# Fitting a minibinder to a halobacterial NTF2-family protein

The surface this binder covers spans strand edges, loops and a helix face of a nuclear transport factor 2 family protein from Halobacteria, mixing hydrophobic and polar side chains. The 84-residue binder meets it mainly with its first helix, helped by its second. All structures and binding outcomes here come from computation, not experiment.

Target: MSGSLEERLTRLEYREEIRELRATYCYRTDRRDWDGYAALFTEDAHLDFGPVGEFDGWEEIRGFAEHVVGANHPFLSHMLHNPIIDVDVEAGTATGQWYFEVPCTFEDGSAGWIQGTYDDEYVREDGEWLFASIVADFNYFADYEEGWADVVADR

Starting binder: SPPPSRKSLQIIPQIHSNFSYSLEKGDKREDVQEKALEASAQLFVQIGLNMNVLRELAKMYQEVFGEDISLEEFERKVREVLAR

This is the structural model for those sequences.
Amino acid sequence: MSGSLEERLTRLEYREEIRELRATYCYRTDRRDWDGYAALFTEDAHLDFGPVGEFDGWEEIRGFAEHVVGANHPFLSHMLHNPIIDVDVEAGTATGQWYFEVPCTFEDGSAGWIQGTYDDEYVREDGEWLFASIVADFNYFADYEEGWADVVADR
Amino acid sequence: SPPPSRKSLQIIPQIHSNFSYSLEKGDKREDVQEKALEASAQLFVQIGLNMNVLRELAKMYQEVFGEDISLEEFERKVREVLAR
Repeated sequence: MSGSLEERLTRLEYREEIRELRATYCYRTDRRDWDGYAALFTEDAHLDFGPVGEFDGWEEIRGFAEHVVGANHPFLSHMLHNPIIDVDVEAGTATGQWYFEVPCTFEDGSAGWIQGTYDDEYVREDGEWLFASIVADFNYFADYEEGWADVVADR
Repeated sequence: SPPPSRKSLQIIPQIHSNFSYSLEKGDKREDVQEKALEASAQLFVQIGLNMNVLRELAKMYQEVFGEDISLEEFERKVREVLAR
């Protein structure tokens, strides 16, 4: 269904709402609001964080946020960049690609960065955009002193 | 495919925390062990079969499960997972 003017405006508005959803994810994580973090997901949402783990549904997603992310990072600040967001207005679904860059501390007292990409799926439920899935792909967990000098591109 | 992660020693505490929490909440030990080997295999490949990372993963495994496993035996288990 190609867009009337109203459909095109709706698509733009939905893109902005999705940007805000993703920003809210970052703030709730960084502020350790684990219940508010979990509320951003559909009931059956799926998280794939590679070797860190996979998590399904609100209970596991909240557990990941509190007991894996929060427990290992006394401080973190999610900085997201370069979104590509595609909205299907009629279906009420969307996808997003993001770079993330997270200055943080680690439990051993060191500082550094977590960097990679998110591949998101979103769905609109009851007038709100929610995450249906997130696939995180980490490029590095880099200590400040060593950085990411040894990271190489896939050949 | 995404670039391999090479200096991911700081990811290992997150892996540790995930599996320690799984045991604490009552997941079956054998199932958690299998998932930990799978995660170790995935990370080992992603970072180019780096033995320093494998050594740290073995330490994580010993800590989570209370097992005294040699690096040689741990490597064997990880490579068995990769061969599937």

Each variant is built on the incumbent, the best design so far, and compared with it.

## 1. A39Y

Quick sanity check on A39Y: predicted gain, loss, or wash? A large loss. The binder's Ala39, in the second helix, rests against the target's Pro51. With tyrosine, no reliable bound arrangement emerges, perhaps because the ring needs more room than this spot offers.

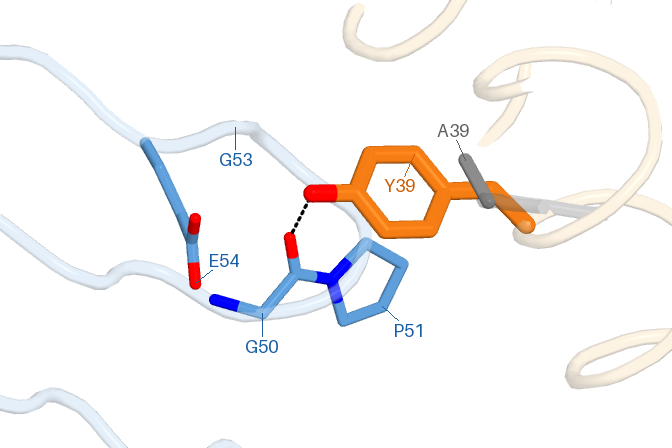
A39Y near the target's Pro51 and Gly53, with the old side chain gray, the new orange and target residues blue. The close-ups each come from a single predicted structure, whose polar contacts are dashed; the description keeps to bonds found in a majority of the models.

## 2. S5L and N18I

Are S5L and N18I expected to make a better binder? No, a worse one. The binder's loop residue Ser5 has no consistent partner, but its first-helix Asn18 hydrogen-bonds to the target's Val52 backbone and touches Phe55 and Val68. Isoleucine cannot supply that bond, a plausible cause, though the placement becomes uncertain and neither substitution is isolated.

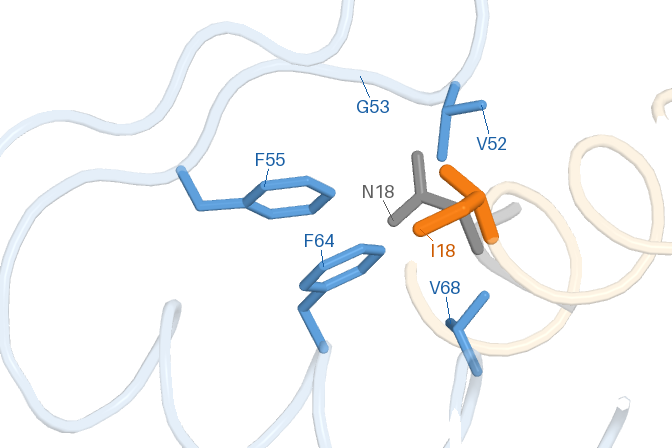
N18I beside the target's Val52, Phe55 and Val68.

## 3. S5K and Y21Q

What do S5K and Y21Q do to the modelled strength of the complex? They weaken it. The binder's Tyr21 lies against Gly63 and His67 on a target helix, a surface glutamine may cover less well. The variant cannot be placed confidently, and Lys5 could share the blame.

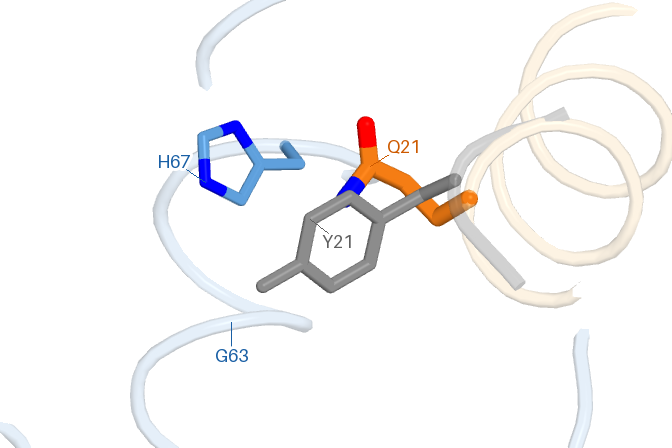
Y21Q opposite the target's Gly63 and His67.

## 4. K7R and A39G

Are K7R and A39G a predicted gain, loss, or wash? A gain. The binder's Lys7, in the first helix, touches only the target's Asp150. Arginine, with its broad, flat tip, also reaches Tyr140, Phe141, Ala142 and Val151, and hydrogen-bonds to the Asp150 backbone. The binder's Gly39 only grazes the target's Pro51, possibly letting the helices settle closer. Either could help, and both carry forward.

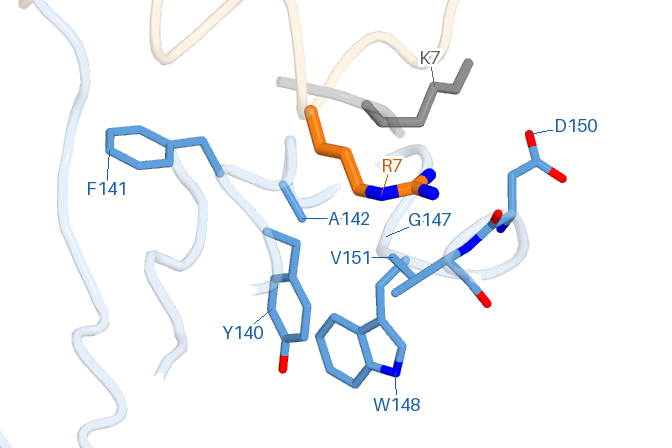
K7R among the target's Tyr140, Phe141, Asp150 and Val151.

## 5. Q14M

Does Q14M make a better binder in the prediction? Yes, it does. The binder's Gln14 sits among the target's Val52, Val68, Asn72 and Phe141, hydrogen-bonding to His73. Methionine gives up the bond but touches all these residues, suggesting that this largely hydrophobic pocket prefers a flexible nonpolar chain. Met14 joins the incumbent.

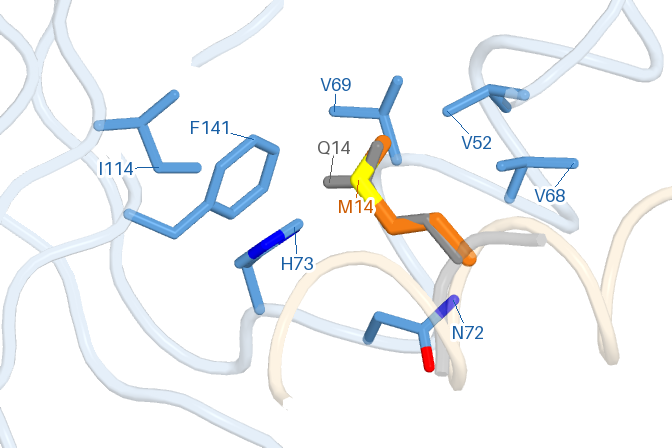
Q14M amid the target's Val52, Val68, His73 and Phe141.

## 6. N18D

What does N18D do to the computed strength of the complex? It weakens it sharply. The binder's Asp18 still touches the target's Phe55 and Val68 but loses the hydrogen bond to the Val52 backbone. Aspartate has asparagine's shape without its donor group, and probably leaves an unpaired charge in nonpolar surroundings.

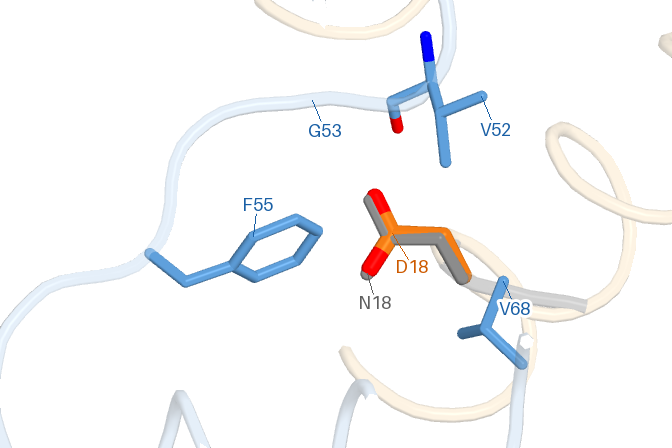
N18D beside the target's Val52, Phe55 and Val68.

## 7. S17D

Quick check on S17D: predicted gain, loss, or wash? A loss. Serine and aspartate at this first-helix position both hydrogen-bond to the target's Asn72, so the contacts do not explain it. Added negative charge may be unwelcome against such an acidic protein.

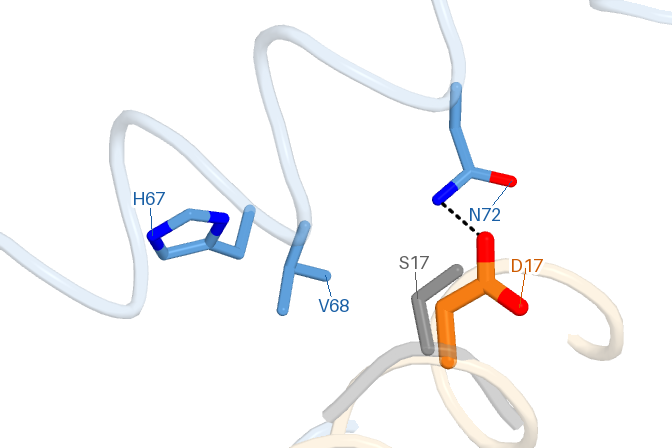
S17D near the target's His67, Val68 and Asn72.

## 8. P13K

Is P13K expected to improve the binder? Yes, greatly. The binder's Pro13 and its replacement both merely brush the target's Asn72. Elsewhere, the binder's Arg6 gains contacts with the target's Phe106, Ser110 and Phe141, while some packing against Val52 and Asn72 disappears. The benefit may be indirect: removing a proline could steady the first helix, and positive charge may suit the acidic target. Lys13 is kept.

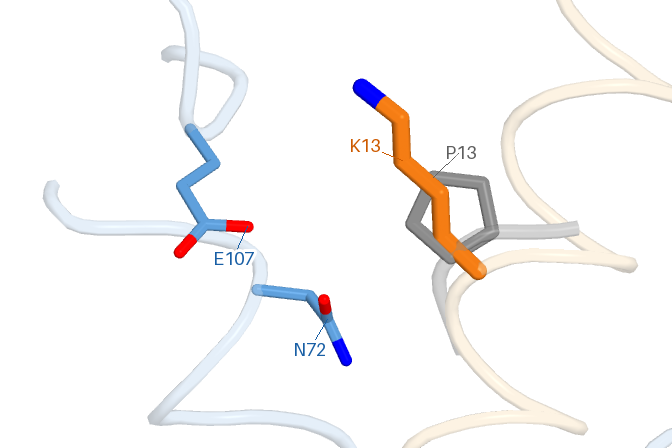
P13K near the target's Asn72 and Glu107.

## 9. Q42M

How does Q42M affect the predicted strength of the complex? Not notably. The binder's Gln42, in the second helix, leans on the target's Pro51, and methionine adds Gly50. Extra hydrophobicity seems to earn little at this edge, so glutamine stays.

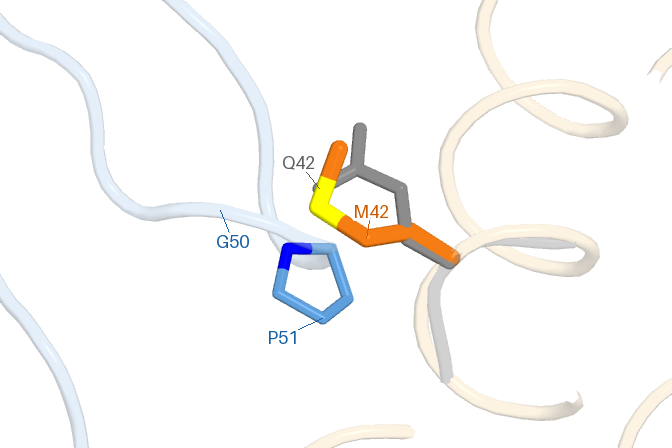
Q42M against the target's Gly50 and Pro51.

## 10. Q10R

Is Q10R a computed gain, loss, or wash? A wash. The binder's Gln10 hydrogen-bonds to the target's His73 and Asn72 backbone. Arginine trades those bonds for salt bridges to Asp108 and Asp143 and a bond to Ser110, still touching Phe106 and Phe141. However, the binder's Arg6 loses its hold on the target's Phe106, Asp108 and Ser110, so the arginines may be competing. The incumbent stands.

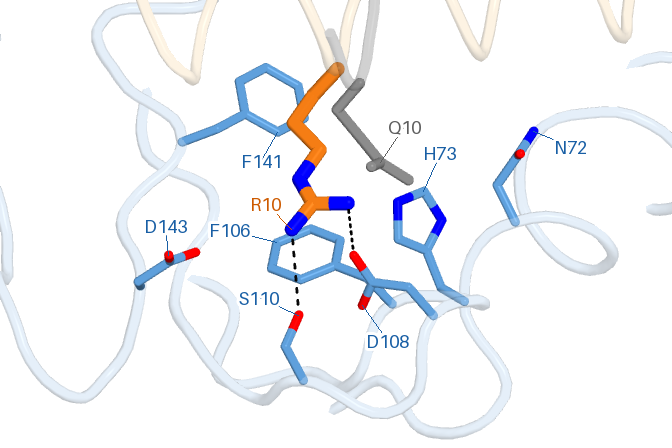
Q10R near the target's Phe106, Asp108, Ser110 and Asp143.

## 11. Y21W

Does Y21W make a better binder in the model? No, it is about the same. Tryptophan keeps the binder's contact with the target's His67 but loses Gly63. Either aromatic ring appears adequate against this helix, and Tyr21 remains.

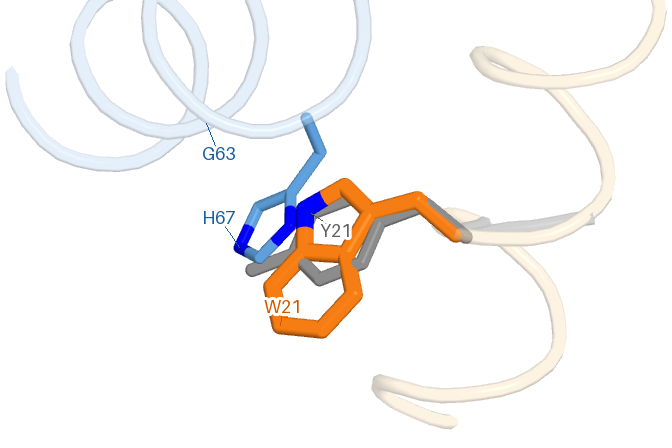
Y21W opposite the target's Gly63 and His67.

## 12. S17L and N18M

What do S17L and N18M do to predicted binding strength? They reduce it severely. The binder's Leu17 still touches the target's Asn72, and its Met18 touches Phe55 and Val68, but the hydrogen bonds to Asn72 and the Val52 backbone are gone. The binder's Gln10 also loses its bond to the target's His73. Nonpolar contact seems a poor substitute here, although the individual costs cannot be separated.

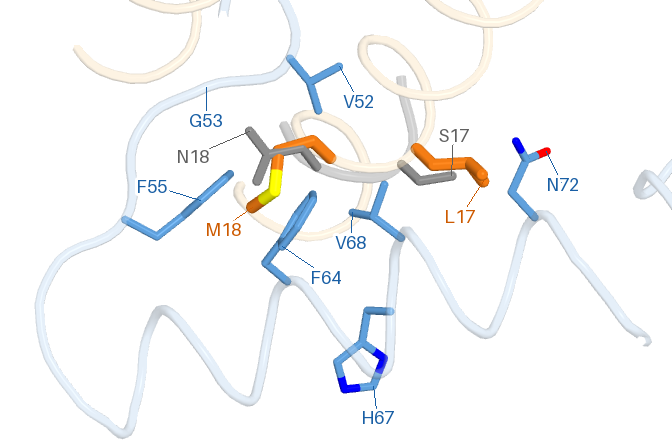
S17L and N18M by the target's Val52, Phe55, Val68 and Asn72.

## 13. F19H

Quick check on F19H: predicted gain, loss, or wash? A heavy loss. The binder's Phe19 scarcely reaches the target's Val52, yet histidine leaves no dependable model of the complex. Interface contacts cannot explain this; phenylalanine may support the binder's own fold.

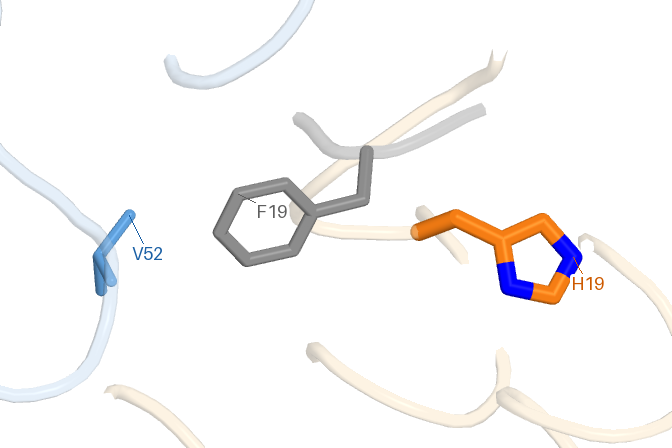
F19H near the target's Val52, with the variant laid onto the earlier design's pose.

## 14. K13T and G39W

Should K13T and G39W make a better binder, by prediction? No, a much worse one. The binder's Thr13 meets the target's Asn72, and its Trp39 meets Gly53. Meanwhile, the binder's Asn18 loses its bond to the target's Val52 backbone, and its Ile15 leaves Pro51. As with A39Y, a large ring may be wedging the partners apart, though threonine, a poor helix former, could contribute.

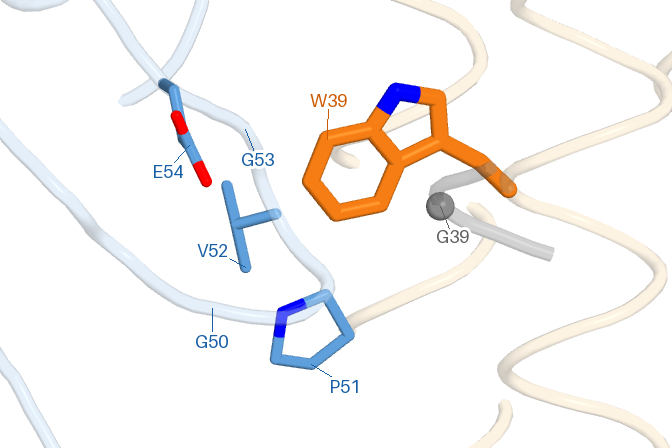
G39W beside the target's Pro51, Val52 and Gly53.

## 15. I11Y and Q46K

What happens to the modelled strength of the complex with I11Y and Q46K? It falls. The binder's Ile11 touches the target's Phe141, and tyrosine adds Pro51, Val52 and Phe138. On the binder's second helix, Lys46 exchanges glutamine's contact with the target's Pro51 for a salt bridge to Asp137. But the binder's Arg6 loses the target's Phe106, Asp108 and Ser110. Local gains may disturb the wider fit, and neither substitution can be singled out.

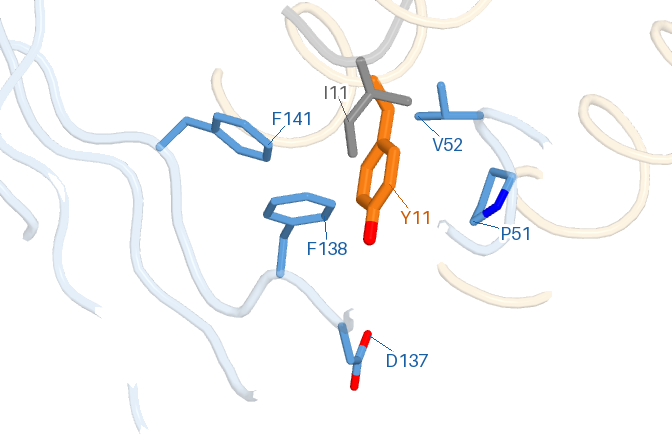
I11Y among the target's Pro51, Val52, Phe138 and Phe141.

## 16. R6L and I15M

Are R6L and I15M a predicted gain, loss, or wash? A gain. The binder's Leu6 gives up arginine's salt bridges to the target's Asp108 and Asp143 and its bond to Ser110, but stays against Phe106, Phe141, Ala142 and Asp143. Leucine may suit this aromatic patch well enough without them. The binder's Met15 touches the target's Pro51 as isoleucine does, and its Arg7 and Ile11 now reach the target's Phe138. Both substitutions carry forward, with credit unresolved.

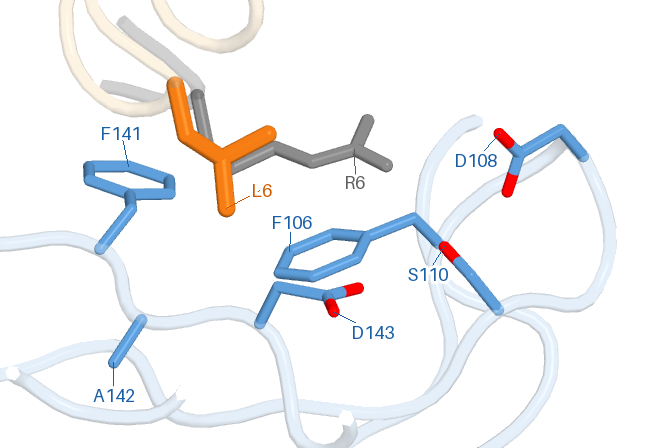
R6L against the target's Phe106, Phe141 and Asp143.

## 17. Q10Y

Does Q10Y improve the binder's predicted affinity? No, it is much the same. Tyrosine keeps glutamine's contacts with the target's Phe106 and Phe141, adds Ile114 and Phe138, and hydrogen-bonds to His73. The binder's Arg7 and Ile11 lose the target's Phe141, however, perhaps cancelling the benefit. Gln10 stays.

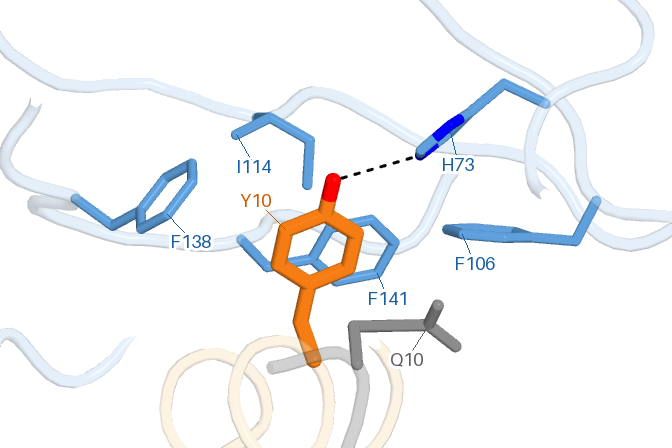
Q10Y among the target's His73, Phe106, Ile114 and Phe141.

## 18. R7D

What does R7D do to the computed strength of the complex? It weakens it. The binder's Arg7 touches the target's Phe138 and Phe141 and hydrogen-bonds to the Phe138 backbone, despite the like charge of nearby Arg155. Aspartate forms a salt bridge with Arg155 but loses Phe138, as do the binder's Ile11 and Met14. Arginine's reach and backbone bond apparently outweigh the charge pairing.

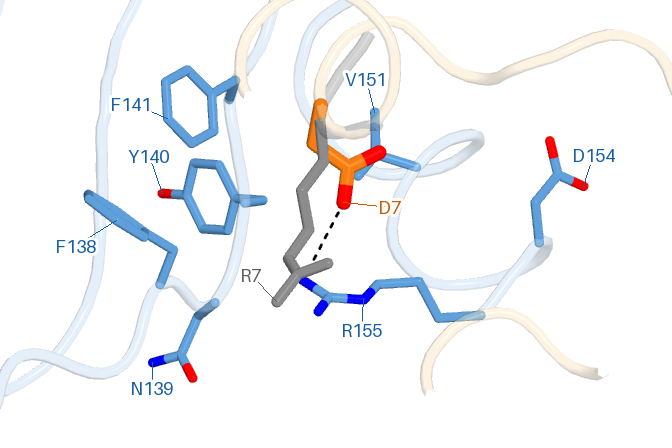
R7D near the target's Phe138, Phe141 and Arg155.

## What does this target want from a binder?

The best design is variant 16, carrying R6L, K7R, P13K, Q14M, I15M and A39G. It is predicted to bind far better than the starting design, with a confidently modelled interface.

Final binder: SPPPSLRSLQIIKMMHSNFSYSLEKGDKREDVQEKALEGSAQLFVQIGLNMNVLRELAKMYQEVFGEDISLEEFERKVREVLAR

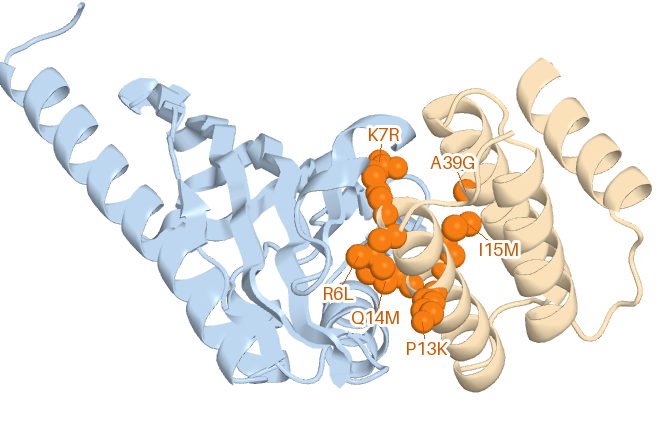
The whole final complex, with the target pale blue, the binder pale orange and side chains that differ from the start as orange spheres.

The predictions favor a first helix that lays nonpolar side chains, the binder's Leu6, Ile11, Met14 and Met15, across the target's Pro51, Val52, Phe106, Phe138 and Phe141. Of these, only Met14 is shown to help on its own. They also favor well-placed hydrogen bonds from the binder: Asn18 to the target's Val52 backbone, Arg7 to the Phe138 backbone and neutral Ser17 to Asn72.

In the binder, the models prefer lysine to proline at 13, phenylalanine to histidine at 19, and a small residue at 39. Either tyrosine or tryptophan serves at 21, and positions 10 and 42 tolerate the replacements tried. The predictions argue against aspartate at 7, 17 or 18, bulky rings at 39, and new contacts that displace a neighbor's.